Minibinder variants against a Streptomyces BON domain-containing protein

Target sequence: MSTHDPTQPEYRAQHLRDRLAHEDVAELGVRVELRGPTVLVWGPVSSPDCRERILRIAGQVLDPLEWRHDLTVVSARPPDREEDLR

Starting binder sequence: MSEELRIFRRKLLKNSLAQDYMRWVMKLAKSEEEMRRAIRRFVDEYVNPESEAMARAQTDLIVEIIKRALQ

This is the structural model for those sequences.
Amino acid sequence: MSTHDPTQPEYRAQHLRDRLAHEDVAELGVRVELRGPTVLVWGPVSSPDCRERILRIAGQVLDPLEWRHDLTVVSARPPDREEDLR
Amino acid sequence: MSEELRIFRRKLLKNSLAQDYMRWVMKLAKSEEEMRRAIRRFVDEYVNPESEAMARAQTDLIVEIIKRALQ
């Protein structure tokens, strides 16, 4: 079986990475990993709207493959001199 | 500049978390070294780079953006 089979999880995972890199998706830390037969989409996102957009794109590329997601909405906080500036 | 960094820069300019953090660093940091530490922590925690080399490159890029904005 060729590594270029478009139905293979490896191909679909790479296609998703390419899609997220070139879409108007402003998220910086979303990763796409293949863990066995399952594609994992994970990382921090800046808003619930961004999370939903990424999940919609992921579904378009990955369905009906087995995939899971762990996208955490994070909020900004000011730098702390003890933690961030020292 | 690599294509990966060009994409990162484009996304950075649209990312509200990054924009807020950069504004806070511009207000609070008293030296370039403090700025670099704060930006590197942001990169490690919220950008999630795949390698040390990429983390350094992303940090350099953000620091340069801030330095130009302060000019």
């Amino acid at each position: 079986m060729s590594t270029h089979d478009p139905t293979q999880p490896e191909y679909r995972a790479q296609h998703l990475r390419d899609r997220l890199a070139h879409e108007d998706v402003a998220e910086l830390g979303v990763r796409v990993e293949l863990r066995g037969p399952t594609v994992l989409v994970w990382g921090p996102v800046s808003s619930p709207d961004c999370r939903e957009r990424i999940l919609r794109i992921a579904g378009q590329v990955l369905d009906p493959l087995e995939w899971r997601h762990d996208l955490t909405v994070v909020s900004a906080r000011p730098p702390d001199r003890e933690e961030d500036l020292r | 500049m690599s294509e990966e960094l060009r994409i990162f820069r484009r996304k950075l300019l649209k990312n509200s978390l990054a924009q807020d953090y950069m504004r806070w660093v511009m207000k609070l940091a008293k030296s370039e070294e403090e700025m670099r530490r704060a930006i590197r922590r942001f990169v490690d925690e919220y950008v999630n780079p795949e390698s040390e080399a990429m983390a350094r490159a992303q940090t350099d890029l953000i620091v340069e953006i801030i330095k130009r904005a302060l000019q």

All structures and binding effects described here were predicted by computation, and none was measured in a laboratory.

1. With K11F+A38S in place, the binder was predicted to fall far below its parent, the starting design. Binder K11 had hydrogen-bonded to the backbone of target L20 and rested against A26, while binder A38 had shared a backbone hydrogen bond with target D84. The variant could not be placed reliably on the target, so the damage could not be traced to either mutation.

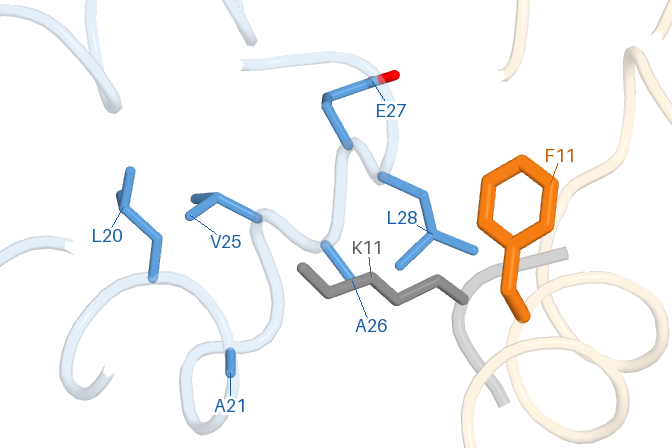
Binder mutation K11F, with the old side chain in gray, the new one in orange, and target residues including L20, A21 and A26 in blue. Throughout, dashed lines are the polar contacts of just the one model drawn; the discussion ignores those that don't recur across predictions.

2. Carrying W24R, the binder was predicted to bind better and became the new parent. In helix 2, W24 had lain along target A76 through P79. Arginine kept the packing on target P78 and P79 and added a hydrogen bond to the P79 backbone, while binder L28 gained packing on target D80, R81 and L85. A flexible hydrogen-bond donor probably suited this stretch of exposed carbonyls, outweighing a lost salt bridge between binder E50 and target R31.

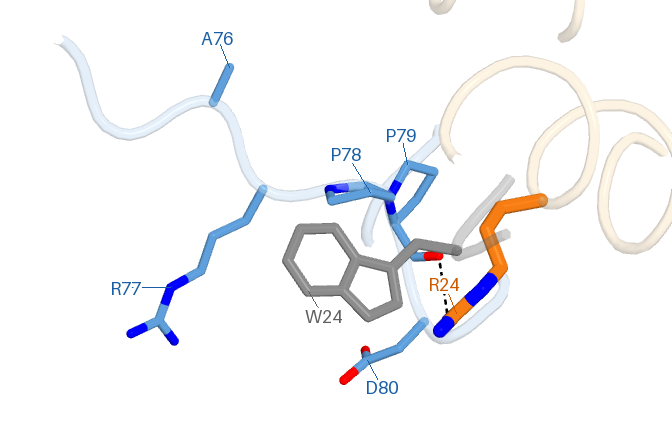
Binder mutation W24R beside target A76 through D80.

3. D20R+N48W was expected to raise affinity, and both mutations were carried forward. At binder loop position 48, tryptophan gave up asparagine's hydrogen bond to target G29, kept the backbone bond to R31, and spread over W42, G43, P44 and T72. Binder R20 only grazed target P78, where aspartate had packed. The broad indole covering the target's strands seemed the likelier source of the gain, although neither mutation was tested alone.

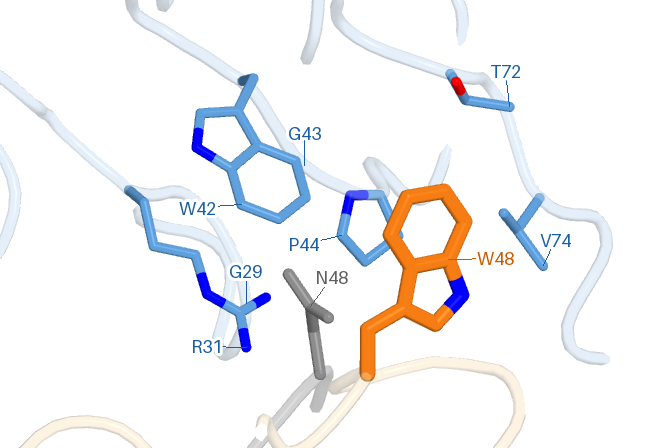
Binder mutation N48W with target G29, R31, W42, G43, P44 and T72.

4. Predicted target engagement with L28T+E50G was greatly reduced relative to the parent. Binder L28, in helix 2, had nestled among target P79, D80, R81 and L85, whereas the shorter threonine scarcely reached L85. Binder Y21 and R24 also lost their packing on target P78. Glycine removed the salt bridge that binder E50 had regained with target R31 in this parent, so either mutation could have contributed.

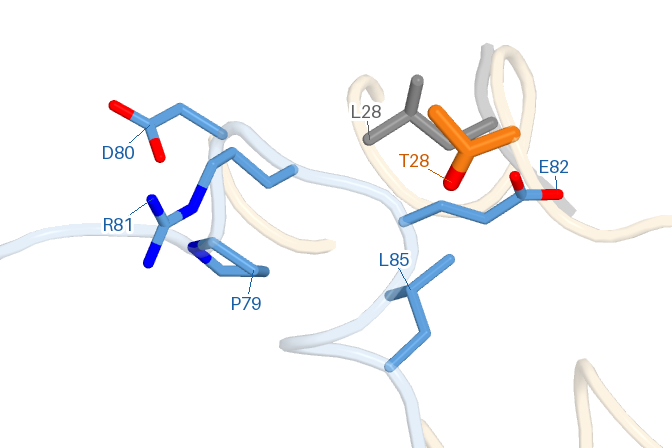
Binder mutation L28T with target P79, D80, R81 and L85.

5. For E34D+E45D, the predicted binding verdict was neutral, and the parent was retained. Both mutations shortened acidic side chains in helix 3. Binder position 34 lost its packing on target L85 and sat near the like-charged E82, but binder A38 picked up contact with L85, perhaps compensating. Position 45 only brushed target V74 in either form.

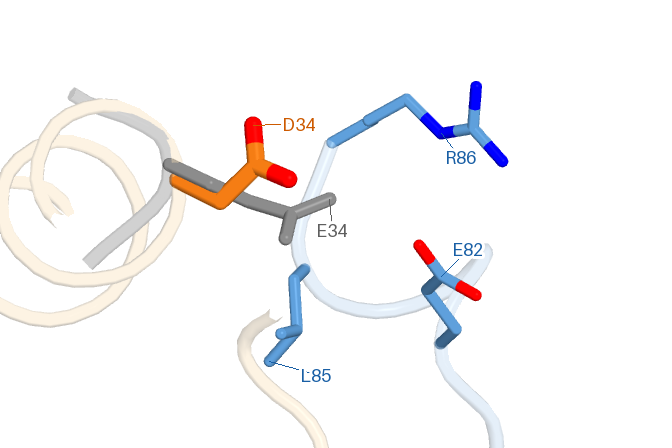
Binder mutation E34D near target E82, L85 and R86.

6. A18D+R41D was evaluated for its effect on binding, and the computed call was strongly unfavorable. No dependable bound arrangement emerged. Binder R41 had hydrogen-bonded to the backbone of target L85 and R86, a donor role that aspartate cannot fill. Binder A18 had sat at the edge of target L28, a hydrophobic neighbor for a new charge. Either mismatch might have been responsible.

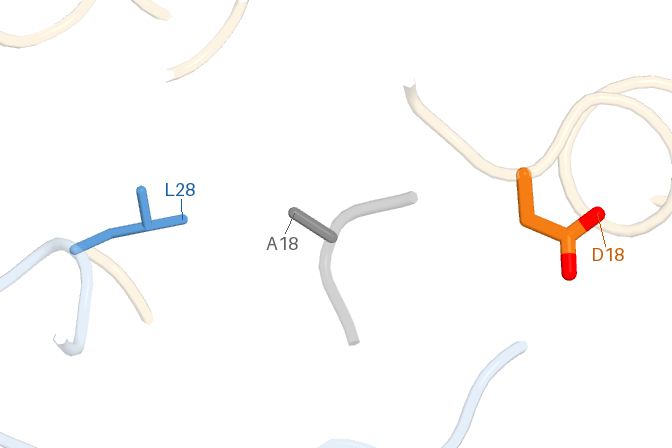
Binder mutation A18D near target L28, with the variant superimposed on the parent's pose.

7. With R20S+L28S in place, the binder underperformed the parent in the prediction. Binder S20 packed against target P78, but S28 kept only target L85 and let go of P79, D80 and R81. Binder R24 again slipped off target P78. Together with variant 4, this suggested that a small polar residue could not replace leucine at binder position 28, though both variants carried a second mutation.

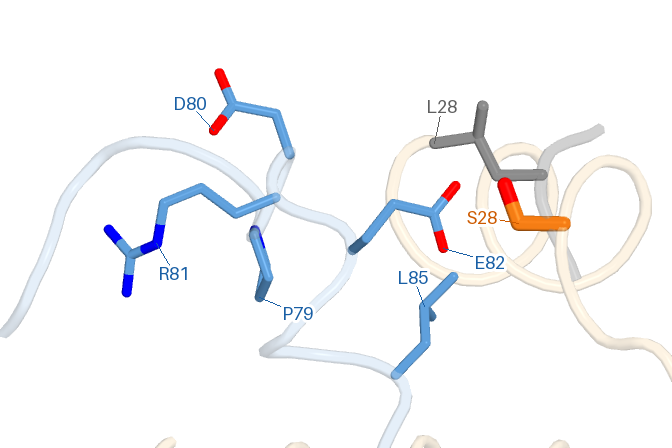
Binder mutation L28S with target P79, D80, R81 and L85.

8. Carrying R41W, the binder was predicted to bind worse than the parent. The hydrogen bonds from helix 3 to the backbone of target L85 and R86 disappeared, and tryptophan found no lasting contact. Binder Y46 also shifted from target E27 and L28 toward V74. This single mutation showed that R41 mattered, probably because its long, multi-donor side chain could hold the target's C-terminal tail.

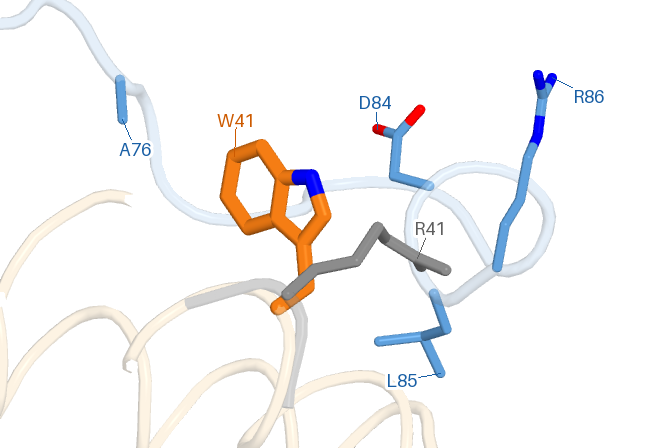
Binder mutation R41W with target A76, D84, L85 and R86.

9. L28E+W48F was expected to lower affinity sharply. The modelled complex was too uncertain for new contacts to be read. Glutamate would have brought a negative charge to where leucine had packed against target P79 and D80, and phenylalanine offered less surface than tryptophan to the patch around target W42. Their separate effects remained unknown.

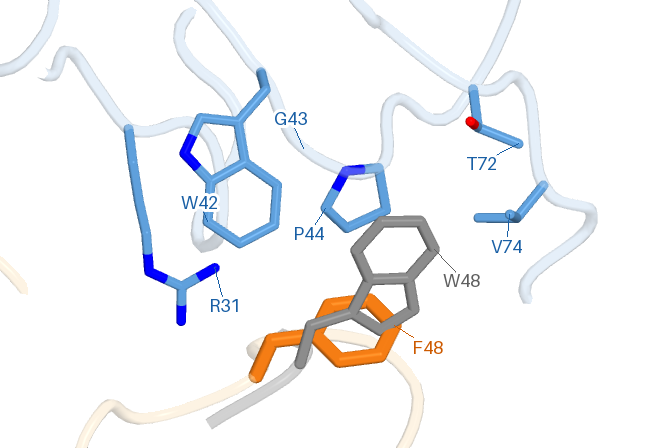
Binder mutation W48F with target R31, W42, G43, P44 and T72.

10. Modelled target engagement with A29E+R41K was reduced relative to the parent. Lysine preserved the charge at binder position 41 but only skimmed target D84, losing the backbone bonds to L85 and R86. Binder E29 lacked even alanine's faint contact with target L85. Positive charge alone appeared insufficient to replace arginine's reach and bonding geometry, although A29E may have shared the blame.

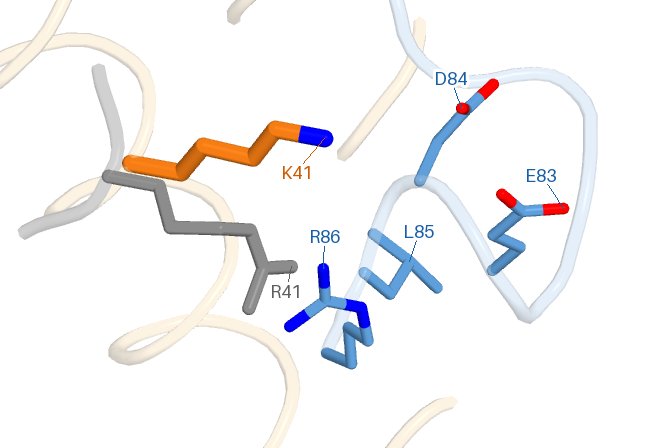
Binder mutation R41K beside target E83 through R86.

11. For Y46M, the predicted binding verdict was favorable, and the variant became the parent. In helix 3, tyrosine had hydrogen-bonded to target E27 and S46 and packed against target L28, S46 and A76. Methionine made no such hydrogen bonds and settled against target S46, V74 and A76. A flexible nonpolar chain may have fitted this surface better, and exposed hydrogen bonds often add little because water competes for them.

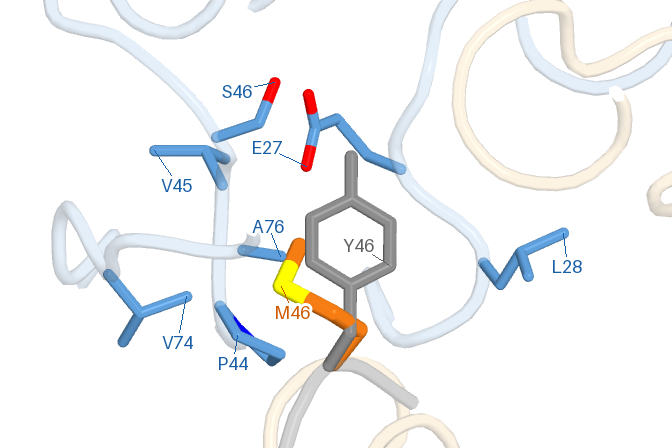
Binder mutation Y46M with target E27, L28, S46, V74 and A76.

12. R37L+E45I received a favorable computed call on binding, and both mutations were kept. Binder E45 had made only glancing contacts, whereas isoleucine packed against target V74 and A76, small nonpolar residues that plausibly preferred a hydrocarbon partner to a carboxylate. Position 37, also in helix 3, went from no stable contact to a light touch on target L85. Binder Y21 additionally reached target A76.

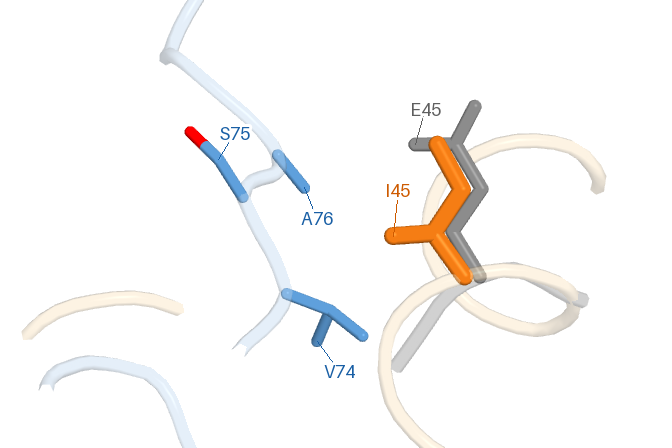
Binder mutation E45I beside target V74, S75 and A76.

13. With L17W+I45L in place, the binder was predicted to underperform the parent. Binder W17 kept contact with target P78 and added packing on S46 and A76, plus a hydrogen bond to the A76 backbone. Binder L45 held target A76 but lost V74. The added contacts did not explain the decline; excess bulk at position 17 or the altered branching at 45 might have carried a cost.

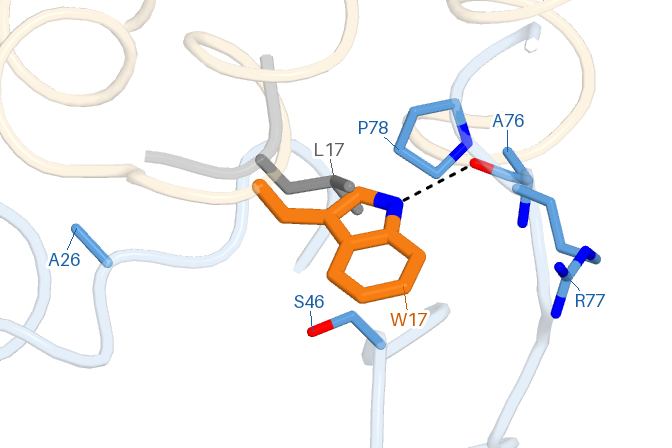
Binder mutation L17W with target S46, A76 and P78.

14. Carrying L37R, the binder was predicted to bind like the parent, so L37 stayed. The restored arginine only grazed target L85 and R86, and binder E34 lost its packing on target E82. Because this reversal left I45 in place at no evident cost, it pointed to E45I as the useful mutation in variant 12.

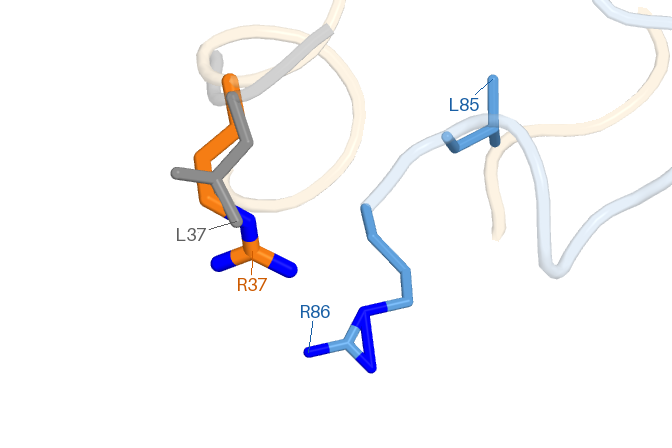
Binder mutation L37R near target L85 and R86.

15. L17V was expected to raise affinity, and the variant became the parent. The smaller side chain in helix 2 gave up packing on target P78 and only just reached S46. Binder M46 gained contact with target S75, while binder I45 lost target V74. These contacts did not clearly account for the gain, although less bulk may have let neighboring residues settle.

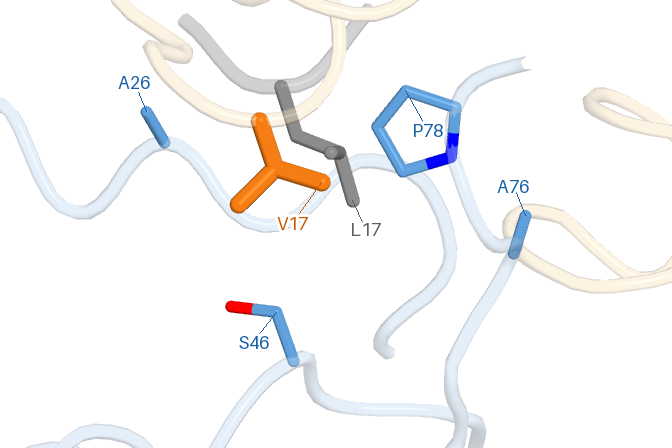
Binder mutation L17V with target A26, S46, A76 and P78.

16. Predicted target engagement with F42I was reduced relative to the parent. From helix 3, phenylalanine had spanned target L28 and A76, but isoleucine reached only A76. Binder R41, I45 and M46 lost contacts with target D84, A76 and S46, respectively. The ring therefore seemed both to bridge separate target loops and to help seat its own helix.

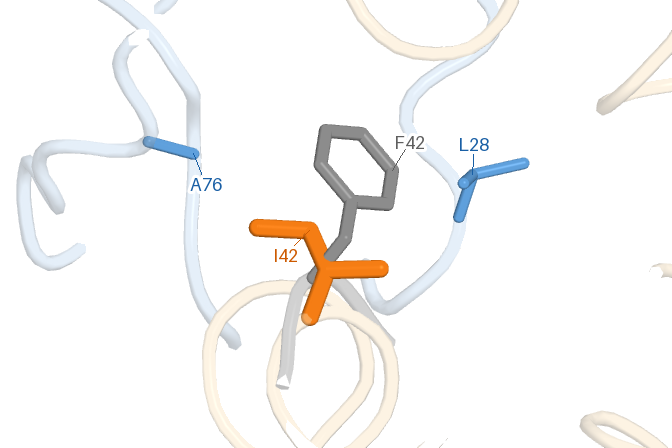
Binder mutation F42I with target L28 and A76.

17. For E50L, the predicted binding verdict was neutral, and the mutation was not kept. In this parent, binder E50 made only marginal contact with target R31. Leucine packed against target R31 and W42, and binder A38 gained a backbone hydrogen bond with target L85. The added contacts brought no clear benefit, possibly because position 50 lay in a loop at the rim of the interface.

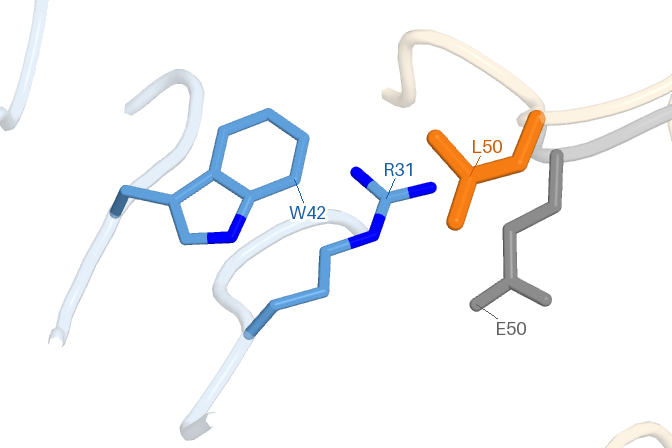
Binder mutation E50L beside target R31 and W42.

18. F8V+R41F was evaluated for binding, and the computed call was strongly unfavorable. Binder F8 had packed against target L28 from helix 1, and valine hardly reached it. Phenylalanine at binder position 41 lost the hydrogen bonds to the backbone of target D84, L85 and R86. That loss echoed variant 8, and weaker cover of target L28 may have compounded it.

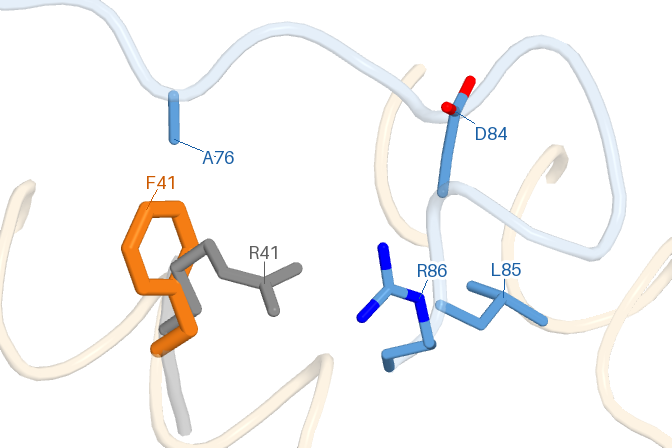
Binder mutation R41F with target A76, D84, L85 and R86.

19. With K11M in place, the binder matched the parent in the prediction, and K11 was retained. Methionine preserved the packing on target A21 and L28 and added A26. Lysine had probably contributed through its hydrocarbon stem more than its charge, which would explain why another long, unbranched side chain was tolerated.

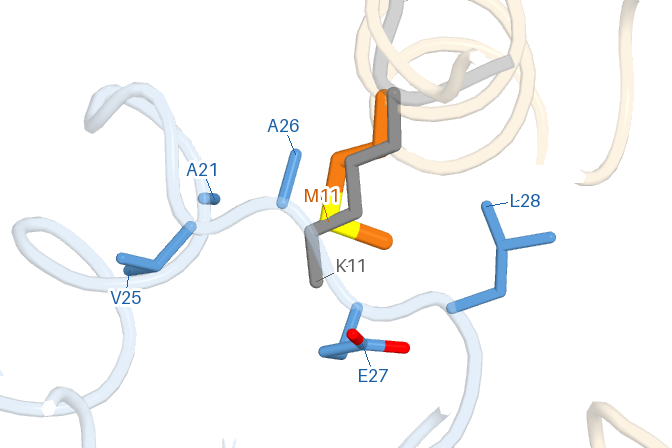
Binder mutation K11M with target A21, A26 and L28.

The best design overall was variant 15, which carried L17V+D20R+W24R+R37L+E45I+Y46M+N48W and was predicted to bind far better than the start, with a confidently modelled interface.

Final binder sequence: MSEELRIFRRKLLKNSVAQRYMRRVMKLAKSEEEMRLAIRRFVDIMVWPESEAMARAQTDLIVEIIKRALQ

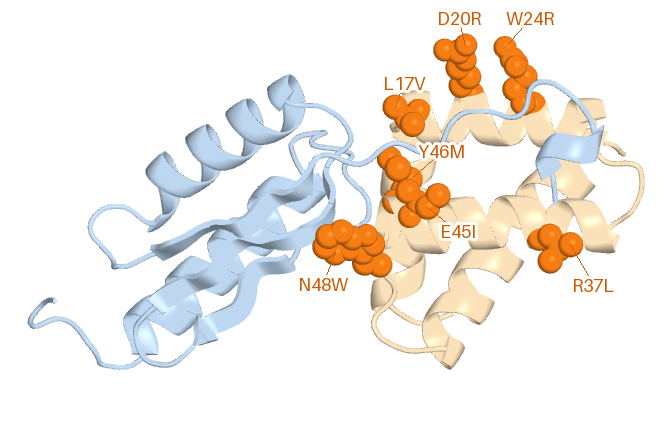
The whole final complex, with the target in pale blue, the binder in pale orange, and side chains that differ from the start as orange spheres.

The predictions favored a binder that combined nonpolar packing with hydrogen bonds to the target's backbone. Binder F8, L12, F42 and V47 gathered around target L28, with an aromatic ring preferred over isoleucine at 42. The target's V74 to A76 stretch favored nonpolar partners, isoleucine at binder position 45 and methionine at 46. A large aromatic at 48 covered the strands around target W42, although its benefit was seen only alongside D20R. Along the target's tail, binder Y21 and L28 supplied packing, R24 bonded to target P79 and D80, and R41 held the backbone of target D84 through R86.

The predictions disfavored every variant that replaced binder R41, even with lysine, and every variant with a polar or acidic residue at binder position 28, though those always included another mutation. At position 17, compact valine was preferred to leucine. Binder positions 11, 37 and 50 tolerated the single substitutions tried, and extra contacts alone did not reliably improve predicted binding.